Scientist: The target is a DUF600 family protein from Listeria, or possibly one domain of it: MFDLKEFHEKQNNIIRELIQLAIDMFPEKNMADKIYVYGNMEESYFYNVLFEYQGRVFQKEDLFNQLGISKDIVSERVTNSLSEGNDNLIALKQEYLITNQQPPESIKLVYNSQTGQMSMYINYDKVTTMEYSKRADFLKWKQELNEEISKS

The binder is a nanobody, with this starting sequence: QVQLVESGGGLVQPGGSLRLSCAASGFTFFIITNNYMGWFRQAPGQGLEAVAAINYDGGNILYADSVKGRFTISRDNSKNTLYLQMNSLRAEDTAVYYCAALVLPFKYNDPPKDYWGQGTLVTVSS

Predicted starting complex, target first:
Amino acid sequence: MFDLKEFHEKQNNIIRELIQLAIDMFPEKNMADKIYVYGNMEESYFYNVLFEYQGRVFQKEDLFNQLGISKDIVSERVTNSLSEGNDNLIALKQEYLITNQQPPESIKLVYNSQTGQMSMYINYDKVTTMEYSKRADFLKWKQELNEEISKS
Amino acid sequence: QVQLVESGGGLVQPGGSLRLSCAASGFTFFIITNNYMGWFRQAPGQGLEAVAAINYDGGNILYADSVKGRFTISRDNSKNTLYLQMNSLRAEDTAVYYCAALVLPFKYNDPPKDYWGQGTLVTVSS
Repeated sequence: MFDLKEFHEKQNNIIRELIQLAIDMFPEKNMADKIYVYGNMEESYFYNVLFEYQGRVFQKEDLFNQLGISKDIVSERVTNSLSEGNDNLIALKQEYLITNQQPPESIKLVYNSQTGQMSMYINYDKVTTMEYSKRADFLKWKQELNEEISKS
Repeated sequence: QVQLVESGGGLVQPGGSLRLSCAASGFTFFIITNNYMGWFRQAPGQGLEAVAAINYDGGNILYADSVKGRFTISRDNSKNTLYLQMNSLRAEDTAVYYCAALVLPFKYNDPPKDYWGQGTLVTVSS
């Protein structure tokens, strides 16, 4: 018999880790107002993050440049967090499979650093093609987020 | 505050049908797509058993082996209502049936939460 409560506890732990890995990219403390986590599990795994800072959504490299944080300081942190992020996506998909659930193709997490609020959005549809990569989908999300912010 | 209120229980003969409803209030189903609502049951002298579960958008539906093919879980998000259609009922289905919502936390440091209804008695007897 499957145990939905155990699944939710394990899922919650993975979600928290995916957010913490983005926080861990910063050398001292989280400087982002919001963190956006993108996880794609279509056949292979792609973990990446976006940071909202002062009303604009940045890729991690651009935010570190904006903050004056050198690549040398963050390079190993970023590499480790991306690798562990992929490991956590593997674990997440496995939890769906061992409970006989349809695993998502991708997930999006939104974390508000000031309030501690988090949201999770699941997509069960494959979005990548020969002409549209996981990275392209991730960057499209960045564009959409910035458009939504500019409309408010 | 979150409330789950079951209805539709009662006495039915073996082979009969019942439809359970669970009206939810105090939150909306749309906030987190991987929230689950489900039906659990407890027969006299037995522990709590998961019967069926469905996530917010219907993308994952799970049944206990003992009810597959006989029970159908569904939800109407516009009415914040969960249903369990129980067909081909057997004496072994006699139990108190509980509606539950298993909710991922809204805040990062909070644990996952579950919410439970009061239960509705289903008796399958000749």

Where does it sit?

Colleague: Across a site made of helices, strands and nearby loops. The binder's CDR3 lies along the target helix running from L4 to Q20 and pairs with the strand backbone at G116 and M118. CDR1 and CDR2 cover the area around target Q101, I122 and Y124. Numbering is sequential along each chain, with no antibody scheme. All structures and outcomes here are computed predictions, judged at the interface, and none is measured.

Scientist: Each trial is compared with the working design, the best one so far. What happens to affinity when Y36F is introduced into the binder?

Colleague: Predicted affinity holds steady, so Y36 stays. This CDR1 tyrosine rests against target L4 and F7 and hydrogen-bonds to Q101. Phenylalanine keeps the packing and gives up the bond, which suggests that the hydroxyl adds little.

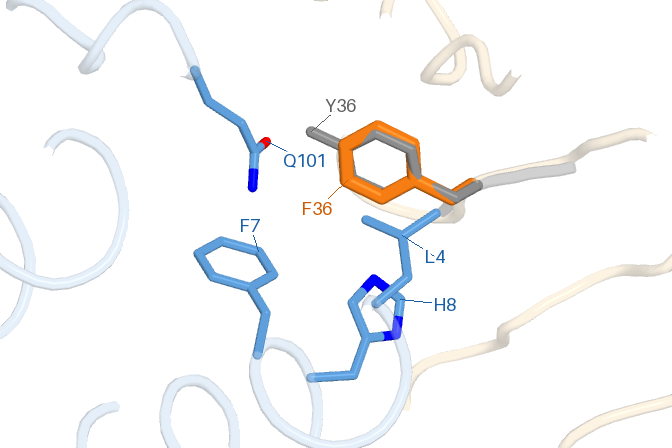
Y36F beside target L4, F7, H8 and Q101, with the old side chain gray, the new one orange and target residues blue. These views use one predicted model apiece and draw its polar contacts as dashes; the discussion ignores those that don't recur across predictions.

Scientist: Is Y108N something I'd regret ordering?

Colleague: Probably; predicted binding gets worse. In CDR3, Y108 lies against target R16, I19 and Y111 and makes hydrogen bonds to R16, Q20 and the G116 backbone. Asparagine may be too small and polar to cover that patch, though the variant has no reliable placement to confirm it.

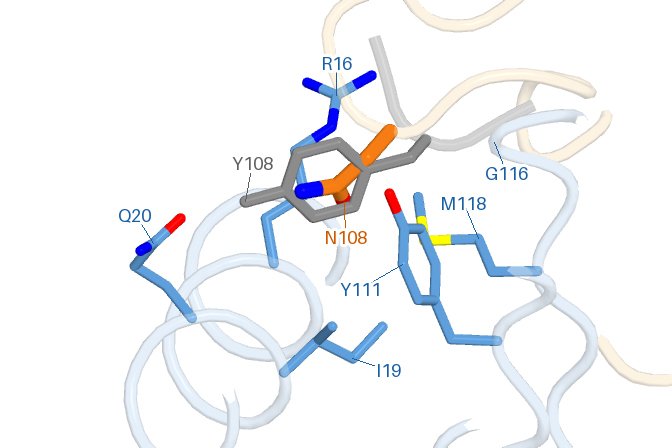
Y108N with target R16, I19, Q20 and Y111.

Scientist: Should D110Y be avoided?

Colleague: Yes, modelled binding drops. This CDR3 aspartate only grazes target N12, and the tyrosine variant cannot be positioned with confidence. The mutation trades a small charged group for a bulky ring, but the contacts don't explain the loss.

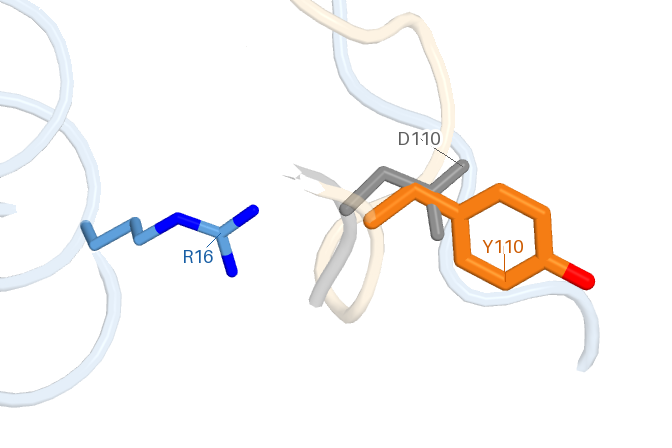
D110Y with target R16.

Scientist: Which way would you predict P105Q shifts affinity?

Colleague: Downward; affinity is expected to drop. Binder P105, in CDR3, sits against target N12 on the helix and M118 on the strand. Glutamine is longer and lacks the ring that restrains proline's backbone. Either could matter, but the variant's structure is too uncertain to say.

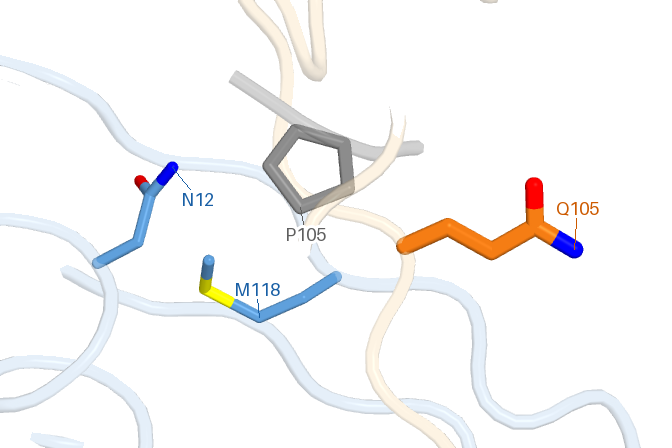
P105Q with target N12 and M118.

Scientist: How would you tag F106E: better, worse or tie?

Colleague: Better, by prediction, so F106E enters the working design. The phenylalanine leans on target Q117 while its backbone bonds to that of M118. Glutamate keeps the backbone bond and loses the packing, and neighboring binder K107 gains contact with target G116. A polar side chain may suit this strand edge better, or the loop may simply settle differently.

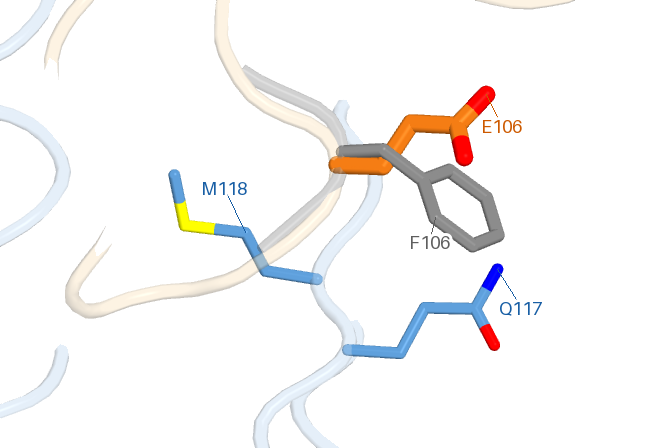
F106E with target Q117 and M118.

Scientist: What does Y108I do to affinity?

Colleague: Computed affinity falls. Isoleucine still touches target R16, I19 and Y111, and its backbone keeps its bonds. It loses the tyrosine's hydrogen bonds to Q20 and the R16 backbone, along with the M118 contact that Y108 has in the working design. Elsewhere, binder D110 gains a backbone bond to target R16, and binder L102 loses one to H8. A branched side chain seems unable to span what the ring does.

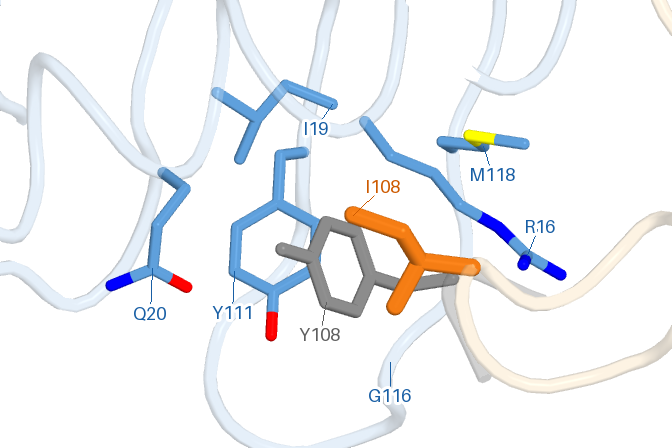
Y108I with target R16, I19, Q20, Y111 and M118.

Scientist: Would I regret ordering D114S, binding-wise?

Colleague: Not really; predicted binding is about unchanged, and D114 stays. The CDR3 aspartate forms a salt bridge with target K5, whereas serine finds no lasting contact. The bond from binder L102 to target H8 also goes. Salt bridges can add little when water competes for both charges, which may be the case here.

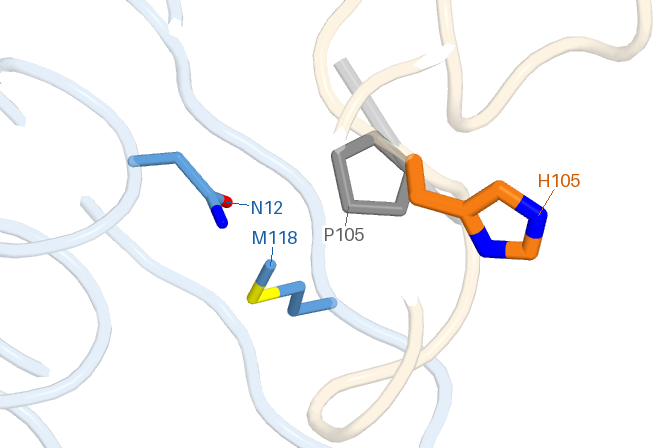
D114S with target K5.

Scientist: Should I steer clear of P105H?

Colleague: Yes, predicted binding drops sharply. Proline fits against target N12 and M118, while histidine leaves no dependable arrangement of the complex. I infer that the larger ring fits poorly, or that the loop needs proline's stiffness.

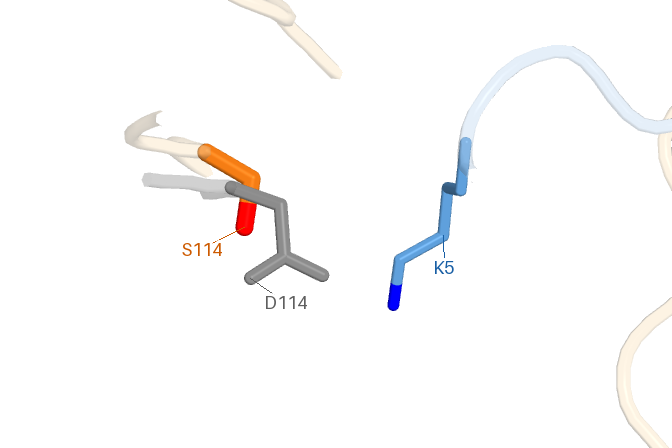
P105H with target N12 and M118.

Scientist: I should check which design that is compared with. Does a tie change anything?

Colleague: No, only an improvement is carried forward.

Scientist: In which direction does P105D move affinity?

Colleague: Steeply downward, in the prediction. Again no trustworthy structure shows what replaces proline's contacts with target N12 and M118. Aspartate is fairly small, so bulk alone is unlikely to explain the losses at this position.

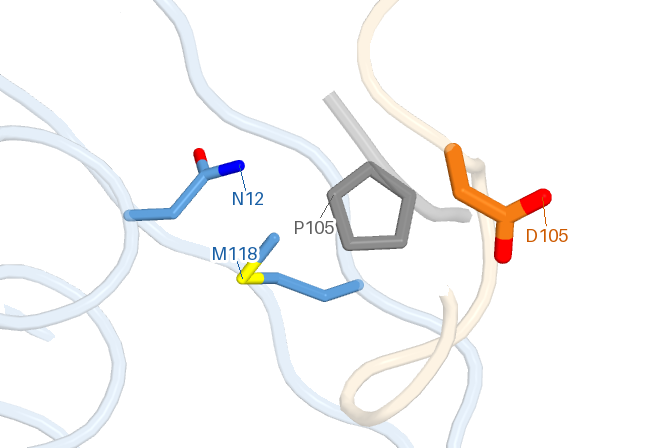
P105D with target N12 and M118.

Scientist: Better, worse or tie for L62Y?

Colleague: Worse, by a large predicted margin. Binder L62, in CDR2, nestles against target F2 and Q101. Tyrosine's longer, rigid side chain may not fit there, but the modelled complex is too uncertain to show how.

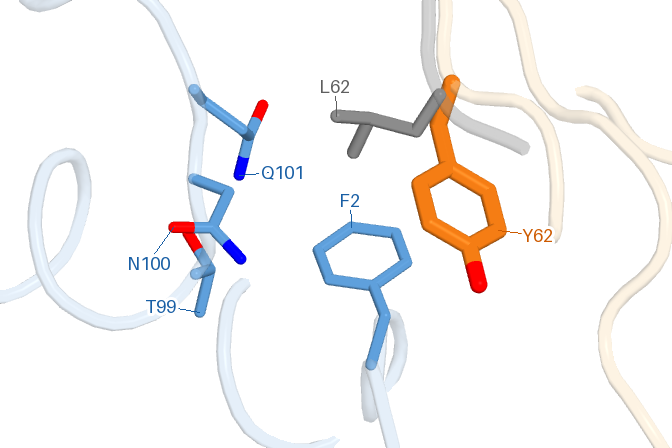
L62Y with target F2, T99, N100 and Q101.

Scientist: What happens to affinity with K107Y?

Colleague: Predicted affinity rises, and the working design becomes F106E+K107Y. This CDR3 lysine touches only target G116, while tyrosine lies against both G116 and Q117. A flat ring plausibly covers the strand better, especially beside a glycine, which has no side chain in the way. The gain comes despite binder L102 losing its backbone bond to target H8.

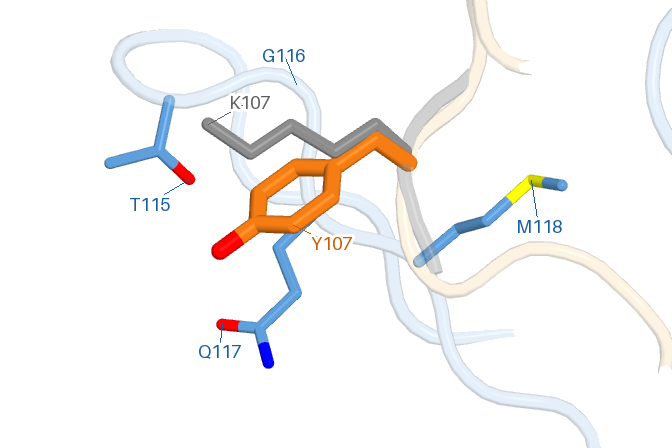
K107Y with target T115, G116, Q117 and M118.

Scientist: Is D57E an order I'd regret?

Colleague: Not really; computed binding is much the same, so D57 stays. Either acid at this CDR2 position only brushes target Y124. Binder Y36 and P112 gain packing with target Q101 and E9 respectively, without a clear benefit.

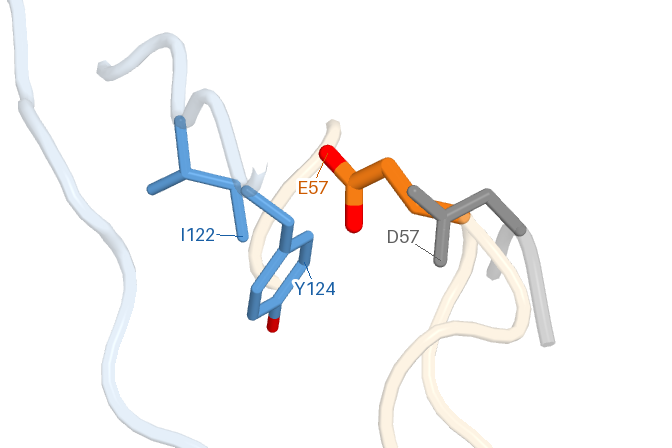
D57E with target I122 and Y124.

Scientist: Should L62Y be avoided now that the working design carries K107Y?

Colleague: Yes, binding is still predicted to drop. This time the contacts can be read: tyrosine keeps leucine's contact with target F2 but loses Q101. New packing of binder Y36, F40 and N60 against target Q101, L4 and Y124 respectively doesn't make up for the change. Leucine's shape seems the better match in both backgrounds.

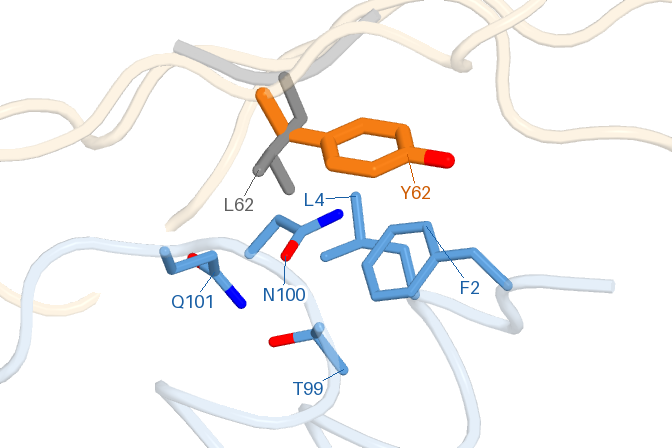
L62Y with target F2, L4, T99, N100 and Q101.

Scientist: Which direction do you predict for Y108F?

Colleague: Neither; expected affinity is about unchanged, and Y108 stays. Phenylalanine retains the packing against target R16, I19, Y111 and M118 and the backbone bond to G116. The hydrogen bonds to R16 and Q20 go, while binder D110 gains a backbone bond to R16. Since isoleucine and asparagine both fare worse, the aromatic ring appears to matter more than the hydroxyl.

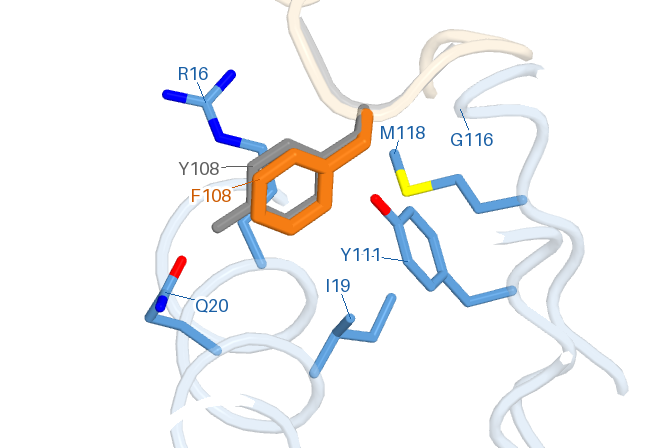
Y108F with target R16, I19, Q20, Y111 and M118.

Scientist: Which tag does P105W get: better, worse or tie?

Colleague: Far worse, as modelled. Tryptophan keeps proline's contact with target M118 but loses N12, and binder Y108 loses its bond to the backbone of target R16. Binder F30 and L104 pick up contacts with target S119 and Q11 respectively, so the large ring may be shifting how the binder sits.

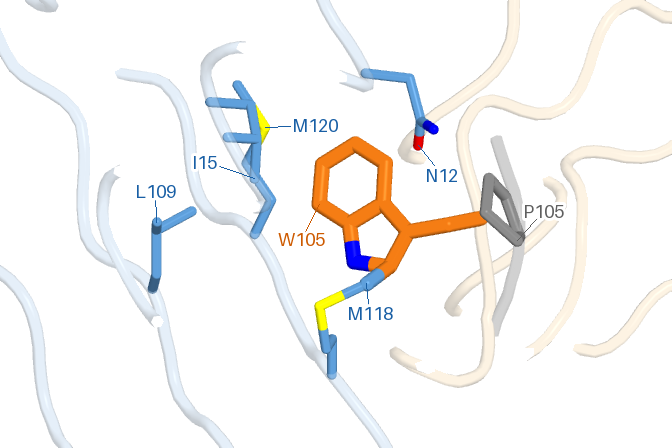
P105W with target N12, I15, L109, M118 and M120.

Scientist: How does affinity respond to G59V?

Colleague: It is predicted to rise, so G59V joins the working design. The CDR2 glycine hardly reaches target Q102, whereas valine presses against both Q102 and Y124, probably filling unused space. Nearby, binder N60 loses its hydrogen bond to Y124. Farther off, binder Y36 gains contact with target H8, binder L104 gains Q11, and framework A50 moves from target F2 to M1, so the benefit may not be wholly local.

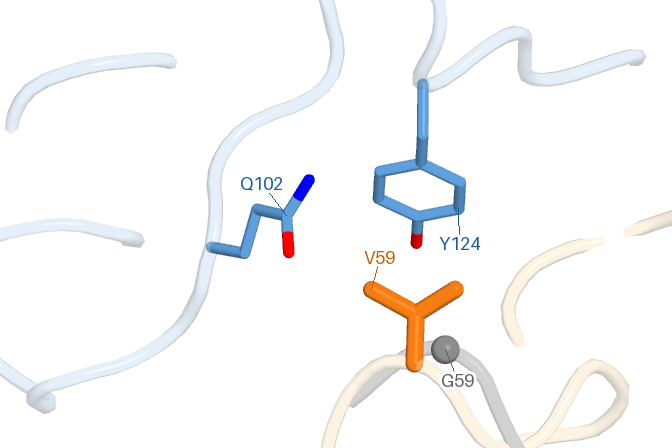
G59V with target Q102 and Y124.

Scientist: Would I be sorry to have ordered D57K?

Colleague: Not really; predicted binding holds, and D57 stays. The aspartate now rests against target Y124, and lysine does the same, while binder N60 regains its bond to Y124. With both glutamate and lysine tolerated, the sign of the charge seems unimportant here.

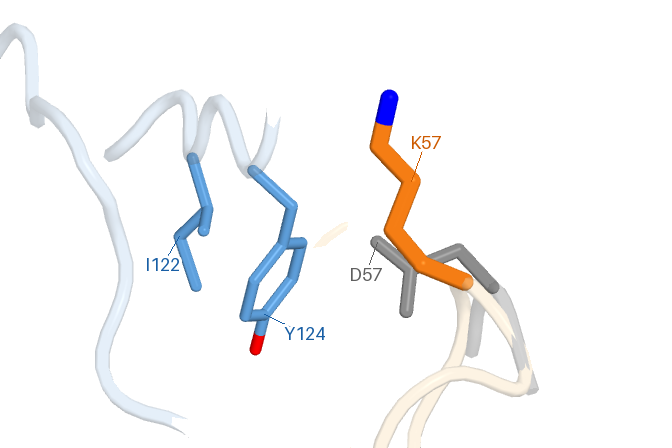
D57K with target I122 and Y124.

Scientist: Which design ranks highest overall?

Colleague: G59V+F106E+K107Y. It is predicted to be far better than the start, with moderate confidence in its modelled interface. Its sequence is: QVQLVESGGGLVQPGGSLRLSCAASGFTFFIITNNYMGWFRQAPGQGLEAVAAINYDGVNILYADSVKGRFTISRDNSKNTLYLQMNSLRAEDTAVYYCAALVLPEYYNDPPKDYWGQGTLVTVSS

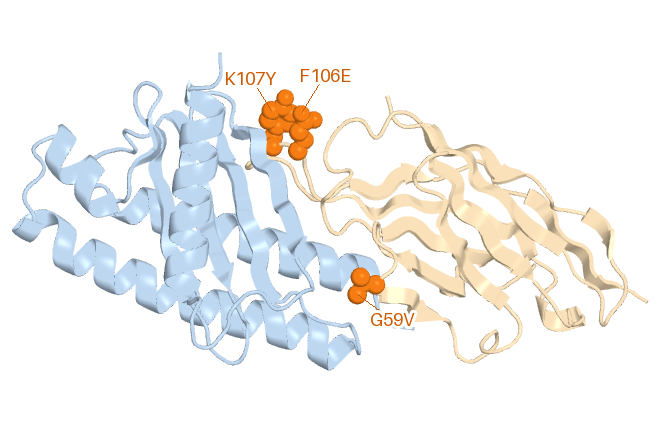
The whole final complex, with the target pale blue, the binder pale orange and the side chains that differ from the start as orange spheres.

Scientist: So what does this target want from a binder?

Colleague: The predictions favor a CDR3 that bridges the target's helix and strand, with backbone bonds to G116 and M118. That means proline at binder 105, against target N12 and M118, and an aromatic ring at 108, over target R16, I19, Y111 and M118. Between them, glutamate is favored over phenylalanine at 106 and tyrosine over lysine at 107. Both meet target Q117 in the final model, the glutamate with a hydrogen bond. In CDR2, the predictions favor valine at 59, against target Q102 and Y124.

They are largely indifferent to the hydroxyls of binder Y36 and Y108, the sign of the charge at 57 and the D114 salt bridge, each changed on its own. They argue against replacing P105, removing the ring at 108, or putting tyrosine at 62 or 110.